Engineer: The target is a bacterial bAvd-like domain-containing protein.

Target sequence: MSTNTTNPQAAIHHKCRELILLLNVNLNHFPRHEKYGLCQEIRQAVYDVLAGIVECQKRYHNKTSLSKLDVRHEQLRTFVNLAFELGYFEFEHHKRARSAAESLRRYTAVSVLINELGAMIGGWIRSLRASPQAE

Starting nanobody, numbered sequentially: EVQLQASGGGLVQAGGSLRLSCAASRSVISKAINGWYRQAPGKQRELVASINPYGITAYPDSVKGRFAISRDNAENTVYLQMNSLKPEDTAVYYCNTELSPGLQFWGQGTQVTVSS

Modelled complex:
Amino acid sequence: MSTNTTNPQAAIHHKCRELILLLNVNLNHFPRHEKYGLCQEIRQAVYDVLAGIVECQKRYHNKTSLSKLDVRHEQLRTFVNLAFELGYFEFEHHKRARSAAESLRRYTAVSVLINELGAMIGGWIRSLRASPQAE
Amino acid sequence: EVQLQASGGGLVQAGGSLRLSCAASRSVISKAINGWYRQAPGKQRELVASINPYGITAYPDSVKGRFAISRDNAENTVYLQMNSLKPEDTAVYYCNTELSPGLQFWGQGTQVTVSS
């Protein structure tokens, strides 16, 4: 059990890692013809989000990096939504037949994490605006 | 504890319509995946419609275009509009509210009978 859930920097890392783990489970079941297409785009996008979080934490002036992170997060959301529209979350797994119910459950679980991560990024951006700057 | 009350079933001729309602005892509809399932005699329970917290719906091919799920978060109620009903839609219909993978609540069934 983590005791550092109140640390904002640890929380955003934890959320992003949670999302990566869940996405990879789902992406392993997408059609093989997407292995170097949409699957690769989604993996790259979520890894870019993780890298962007690290960059924002390490830079002294991080407004530009945070704006880029926000864009990368929205790109990730867009690709995941496309995968759902194409029916890629509807697959057989652990002897459960393909079903609309399982497709919506899988997509919803991913969407919750994407949205929670977005809220954290948005809060970070707002905290910079609330602290206009010291000289 | 969430209690679900399903209603609106009945006897209808093929081609007809029915609207089912599912009222929840707590304000949870907006945060859950809500669904309608059906079970005919000798068959396994199957999903016929679901809606997630963001309003995204899913339907099996057997009912797509004929059934529509909706919700009223203020009334804490989920609906299933069933159009162009067929005799093979005859079943007991159950509503379901899923707050998480291990936390689901089921309503009592309501019988839908479609005569030819």

Analyst: All structures and changes in binding here are computed, not measured.

Engineer: What does p.Pro53Leu do in the nanobody's CDR2?

Analyst: It is predicted to be very harmful. Pro53 only grazes the target's Thr108, yet the mutant has no reliable pose. Proline restricts the backbone, so it may be holding the loop in shape.

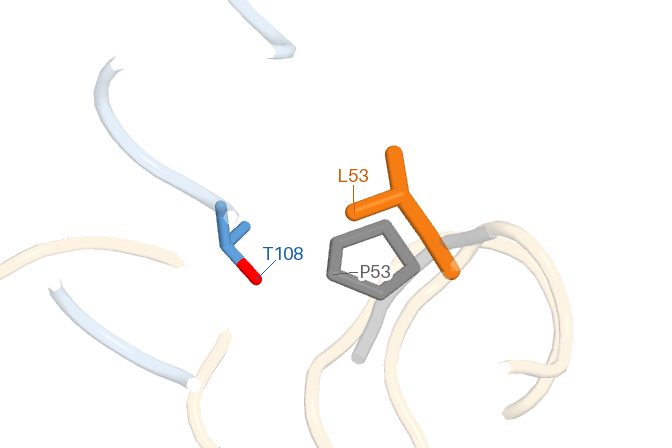
p.Pro53Leu beside target Thr108, with the old side chain gray, the new one orange and target residues blue. In every panel, a dashed line is a polar contact in that particular model; the text goes by what most predictions agree on, which may be fewer bonds.

Engineer: And p.Tyr54Phe + p.Ile56Val, in the same loop?

Analyst: The pair comes out ahead in the prediction and becomes the working design. Phe54 still lies against the target's Ser111, Val112 and Asn115, though tyrosine's hydrogen bond to Asn115 is gone. The smaller Val56 keeps isoleucine's contacts with target Phe84, Leu104 and Tyr107. These contacts don't explain the gain, and neither mutation can be credited alone.

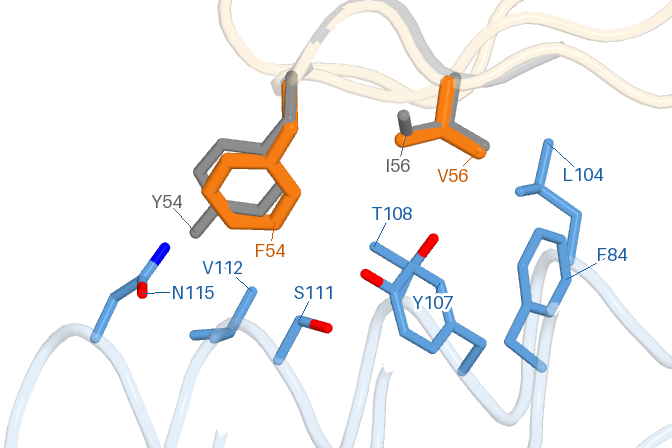
p.Tyr54Phe + p.Ile56Val with target Phe84, Leu104, Tyr107, Thr108, Ser111, Val112 and Asn115.

Engineer: How does p.Pro53Arg fare?

Analyst: It ranks far lower. A long, charged side chain replaces proline's light touch on target Thr108, and no dependable pose emerges. As with leucine, added bulk or lost rigidity could be responsible.

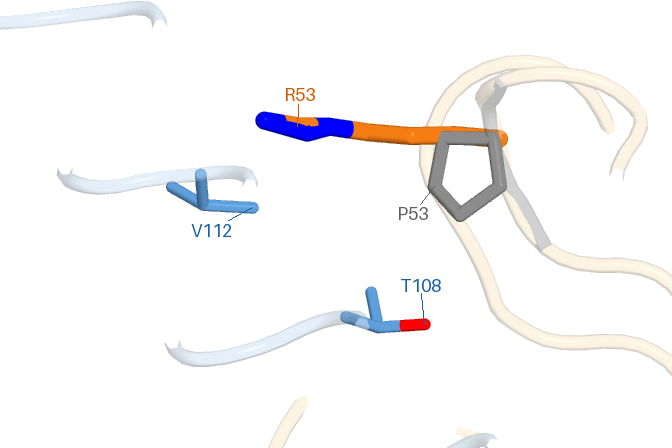
p.Pro53Arg laid onto the earlier pose, near target Thr108 and Val112.

Engineer: What about p.Val56Leu?

Analyst: It is predicted to diminish binding sharply. Leucine keeps the target's Phe84 and Tyr107 but loses Leu104. It branches farther from the backbone than valine, which may fit this hydrophobic patch poorly. Val56 stays.

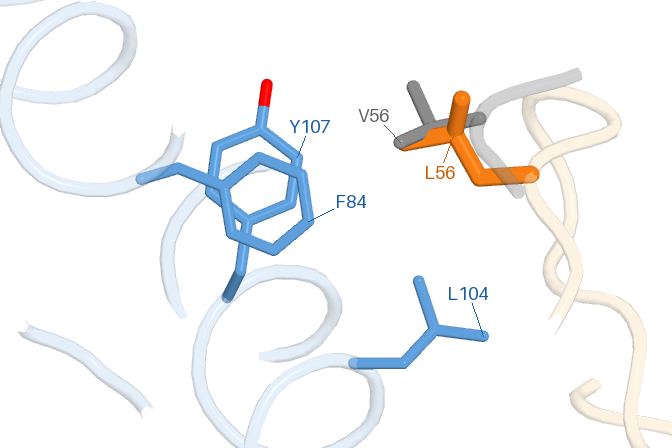
p.Val56Leu with target Phe84, Leu104 and Tyr107.

Engineer: And p.Pro53Phe?

Analyst: That mutant falls far behind in the prediction. Proline's marginal contact with target Thr108 gives way to an uncertain pose. Aliphatic, charged and aromatic replacements all fare alike, suggesting that the loop needs proline's compact, rigid ring.

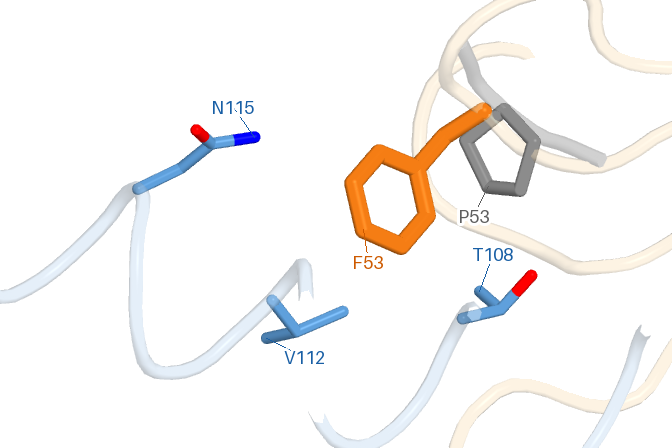
p.Pro53Phe near target Thr108, Val112 and Asn115.

Engineer: In CDR1, what happens with p.Ile33Phe?

Analyst: It is predicted to boost binding, and joins the working design. Isoleucine rests on the target's Arg105 and Thr108; phenylalanine also reaches Leu104, its broad ring plausibly covering more of the helix.

The pose shifts too. In the nanobody's framework, Tyr37 gains a hydrogen bond to target Arg96, and Leu47 trades target Ala100 for Glu102. Phe54 leaves target Val112 and Asn115. The benefit may therefore reflect the whole rearrangement.

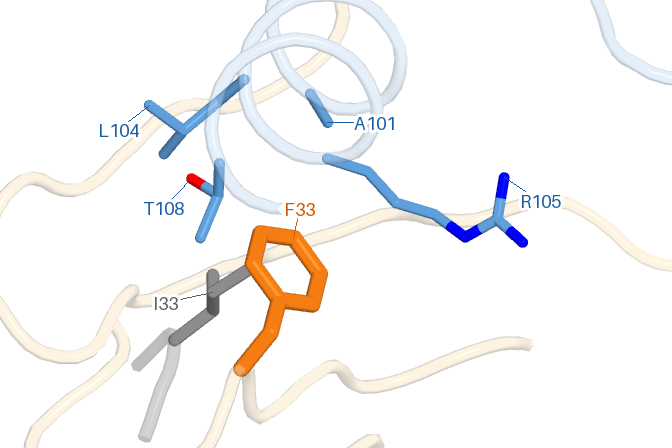
p.Ile33Phe with target Ala101, Leu104, Arg105 and Thr108.

Engineer: What of p.Phe33Met + p.Asn52Asp, spanning CDR1 and CDR2?

Analyst: Together they rank much lower, with no trustworthy pose. In the working design, Phe33 covers target Leu104, Arg105 and Thr108, while Asn52 touches Leu104 and hydrogen-bonds to Thr108. Methionine is more flexible than the ring, and aspartate swaps a hydrogen-bond donor for a negative charge. Either could be responsible.

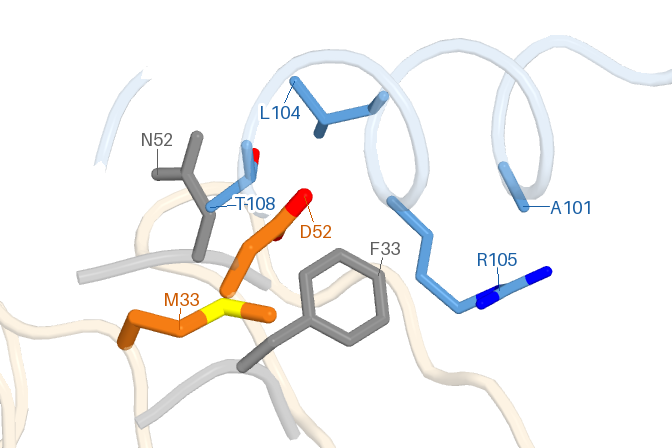
p.Phe33Met + p.Asn52Asp near target Ala101, Leu104, Arg105 and Thr108.

Engineer: And p.Thr57Asp + p.Tyr59Arg, farther along CDR2?

Analyst: The prediction puts this pair far behind. Before and after, position 57 just brushes target Leu104, and position 59 skims Ala100 and Ala101. Elsewhere, the nanobody's Tyr37 loses its hydrogen bond to Arg96. New charges beside a nonpolar surface may disturb the fit, but their effects can't be separated.

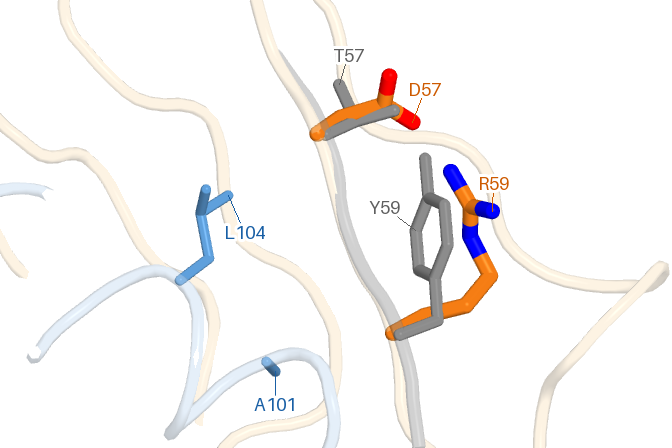
p.Thr57Asp + p.Tyr59Arg near target Ala101 and Leu104.

Engineer: What does restoring isoleucine with p.Val56Ile do?

Analyst: It is predicted to be harmless, with no real gain, so valine stays. In the shifted pose both residues rest on the target's Leu104, and the extra carbon finds no new partner.

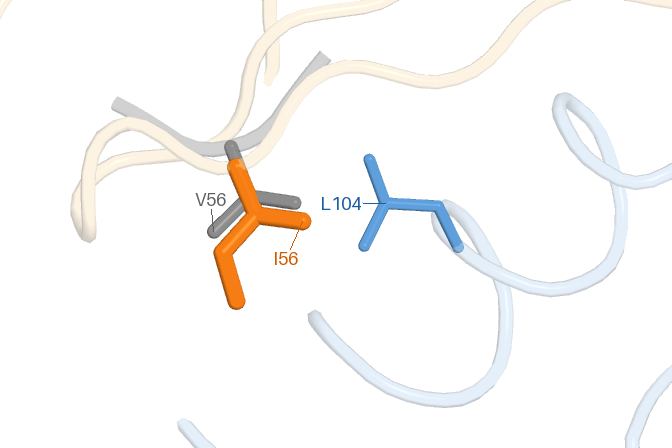
p.Val56Ile beside target Leu104.

Engineer: How about p.Ser50Gly, at the start of CDR2?

Analyst: This mutation is predicted to be helpful and is carried forward. Serine grazes target Ala101 and Leu104, glycine only Leu104. The nanobody's Asn52 comes off Leu104, while Glu98 in CDR3 gains packing against target Arg105. Removing the small polar side chain may let the surfaces settle together more comfortably.

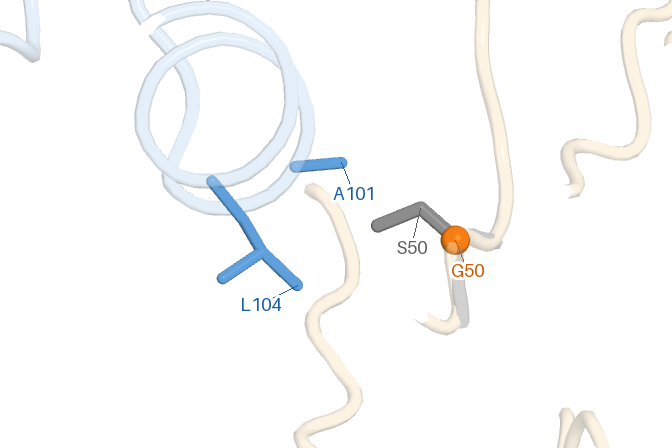
p.Ser50Gly with target Ala101 and Leu104.

Engineer: And p.Ala58Ile in that loop?

Analyst: It ranks far below the working design. Alanine sits against target Ala100 and Leu104. Isoleucine adds Ala101, but the nanobody's Leu47 loses both Ala101 and Glu102. The bulkier side chain seems to gain its contact at a neighbour's expense.

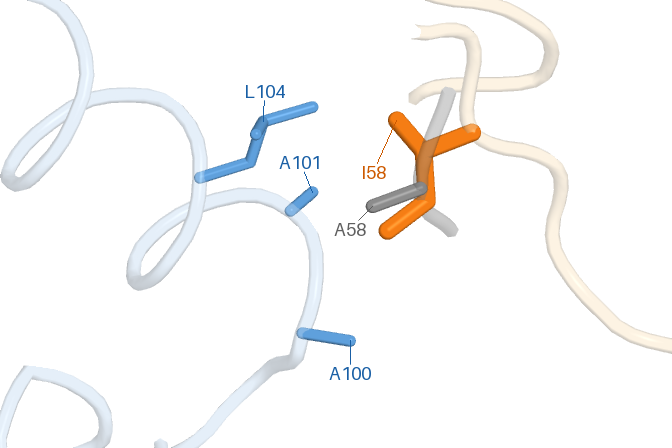
p.Ala58Ile with target Ala100, Ala101 and Leu104.

Engineer: What does a charge do, with p.Val56Lys?

Analyst: The predicted ranking is about the same, so Val56 remains. Lysine keeps target Leu104 and also reaches Phe84, presumably using its hydrocarbon stem. Valine, isoleucine and lysine all retain Leu104, whereas leucine, in the earlier pose, does not. That contact may matter more than the residue's charge.

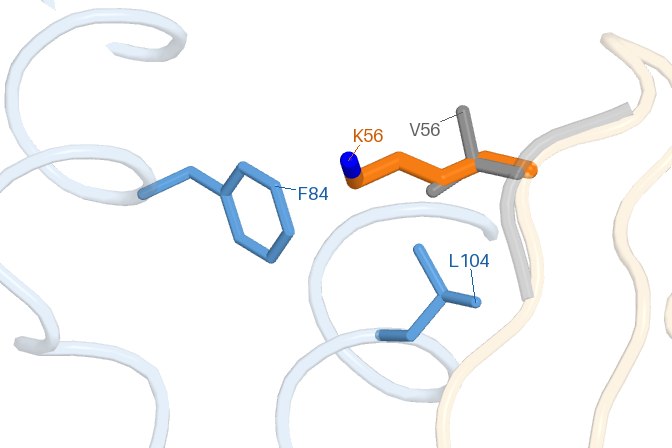
p.Val56Lys with target Phe84 and Leu104.

Engineer: And p.Asn52Val by itself?

Analyst: It is predicted to be strongly harmful. Valine touches target Thr108 and adds Leu104, but cannot make asparagine's hydrogen bond to Thr108. The nanobody also loses packing of Pro53 on Thr108, Phe54 on Ser111 and Glu98 on Arg105. That hydrogen bond probably helps position the loop.

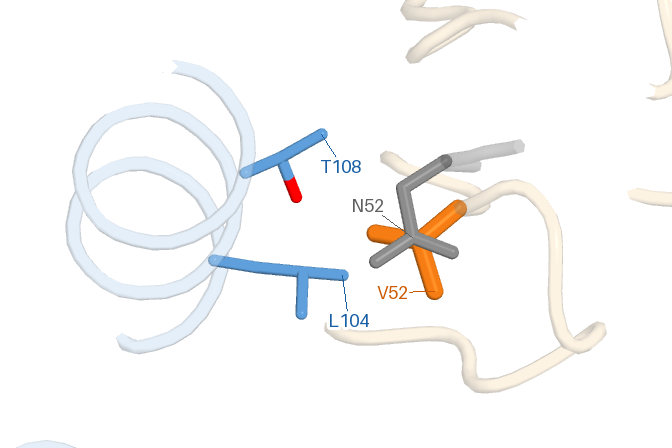
p.Asn52Val with target Leu104 and Thr108.

Engineer: How does p.Ala58Phe compare?

Analyst: It comes out far behind in the prediction. The ring keeps target Ala100 and gains Ala101 but gives up Leu104. The nanobody's Phe33 also loses Thr108, and Leu47 loses Glu102. Together with the isoleucine mutant, this suggests there is little room at position 58.

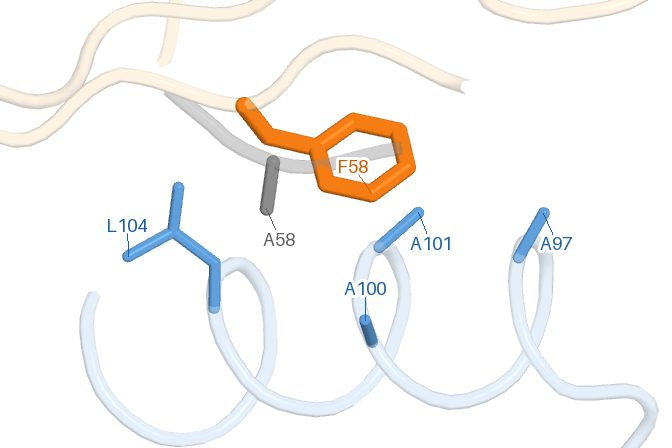
p.Ala58Phe with target Ala97, Ala100, Ala101 and Leu104.

Engineer: What about p.Gly50Asp?

Analyst: Predicted binding is greatly diminished. Glycine makes only a faint contact with target Leu104, and aspartate leaves the pose unresolved. A tight, nonpolar spot would explain both the preference for glycine over serine and the cost of a carboxylate.

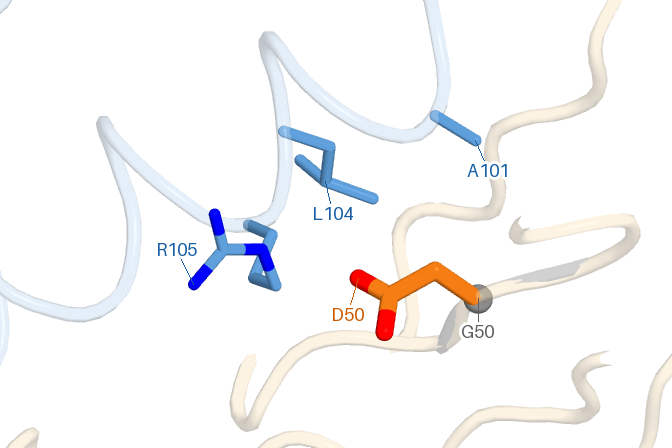
p.Gly50Asp laid onto the earlier pose, near target Ala101, Leu104 and Arg105.

Engineer: And p.Asn52Leu + p.Tyr59Lys?

Analyst: This mutant ranks far lower and has no convincing pose. Leucine cannot supply Asn52's hydrogen bond to target Thr108, while lysine puts a charge where Tyr59 skims Ala100 and Ala101. The result fits the valine mutant at 52, although lysine may contribute.

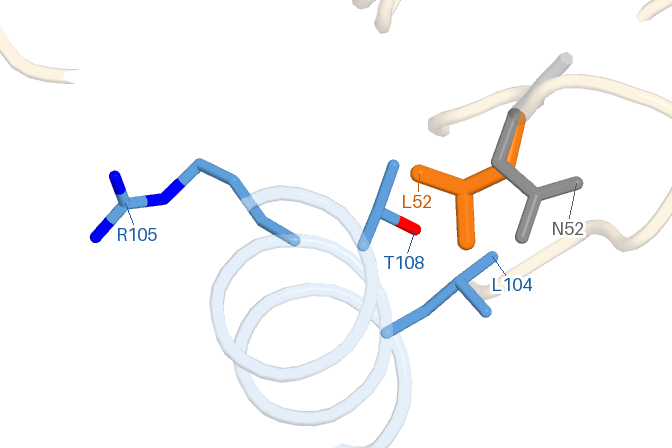
p.Asn52Leu laid onto the earlier pose, near target Leu104, Arg105 and Thr108.

Engineer: What does p.Lys31Ile do in CDR1?

Analyst: It makes little difference to the prediction, and Lys31 stays. Neither side chain holds a lasting contact with the target, so the added hydrophobic surface has no evident partner.

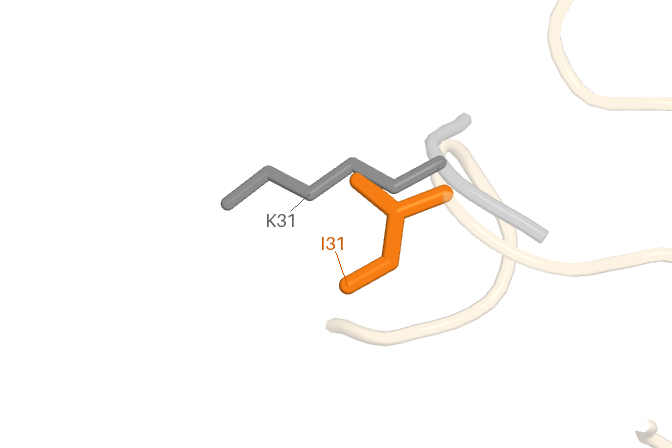
p.Lys31Ile, with no target residue close enough to draw.

Engineer: Which design is best overall?

Analyst: The one carrying p.Ile33Phe + p.Ser50Gly + p.Tyr54Phe + p.Ile56Val. It ranks far above the start, and its interface is predicted with confidence.

Final sequence: EVQLQASGGGLVQAGGSLRLSCAASRSVISKAFNGWYRQAPGKQRELVAGINPFGVTAYPDSVKGRFAISRDNAENTVYLQMNSLKPEDTAVYYCNTELSPGLQFWGQGTQVTVSS

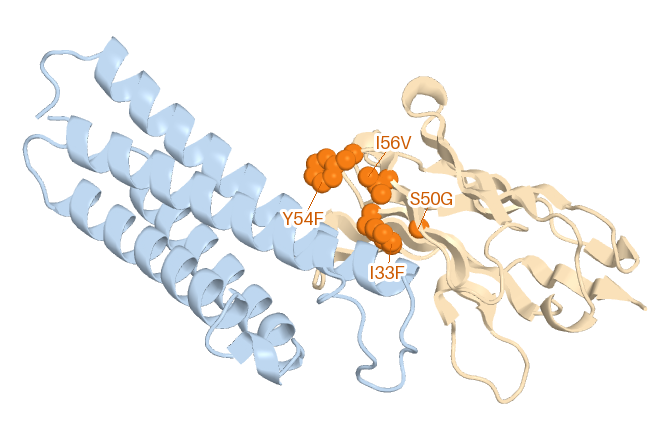
The final complex, with the target pale blue, the nanobody pale orange and side chains that differ from the start as orange spheres.

Engineer: So what does this target want from a binder?

Analyst: The predictions favor a close fit along its helical face from Ala100 to Ser111, centred on Leu104, Arg105 and Thr108. An aromatic ring at nanobody position 33 covers those central residues. Asn52 hydrogen-bonds to Thr108, with the rigid Pro53 beside it, and Phe54 meets Ser111. Position 56 accepts valine, isoleucine or lysine, each resting on Leu104. Positions 50 and 58 do best small, as glycine and alanine.

Around this core, the nanobody's Leu47 lies against target Ala101 and Glu102, Glu98 forms a salt bridge with Arg105, and Pro101 touches Ala109, though no mutant tests these positions.

The predictions disfavor bulky replacements for Pro53 or Ala58, aspartate at 50, leucine at 56 and loss of the hydrogen bond at 52. Charges at 57 and 59 are suspect, but appear only in paired mutations. An added contact is no advantage when it appears to displace those around it.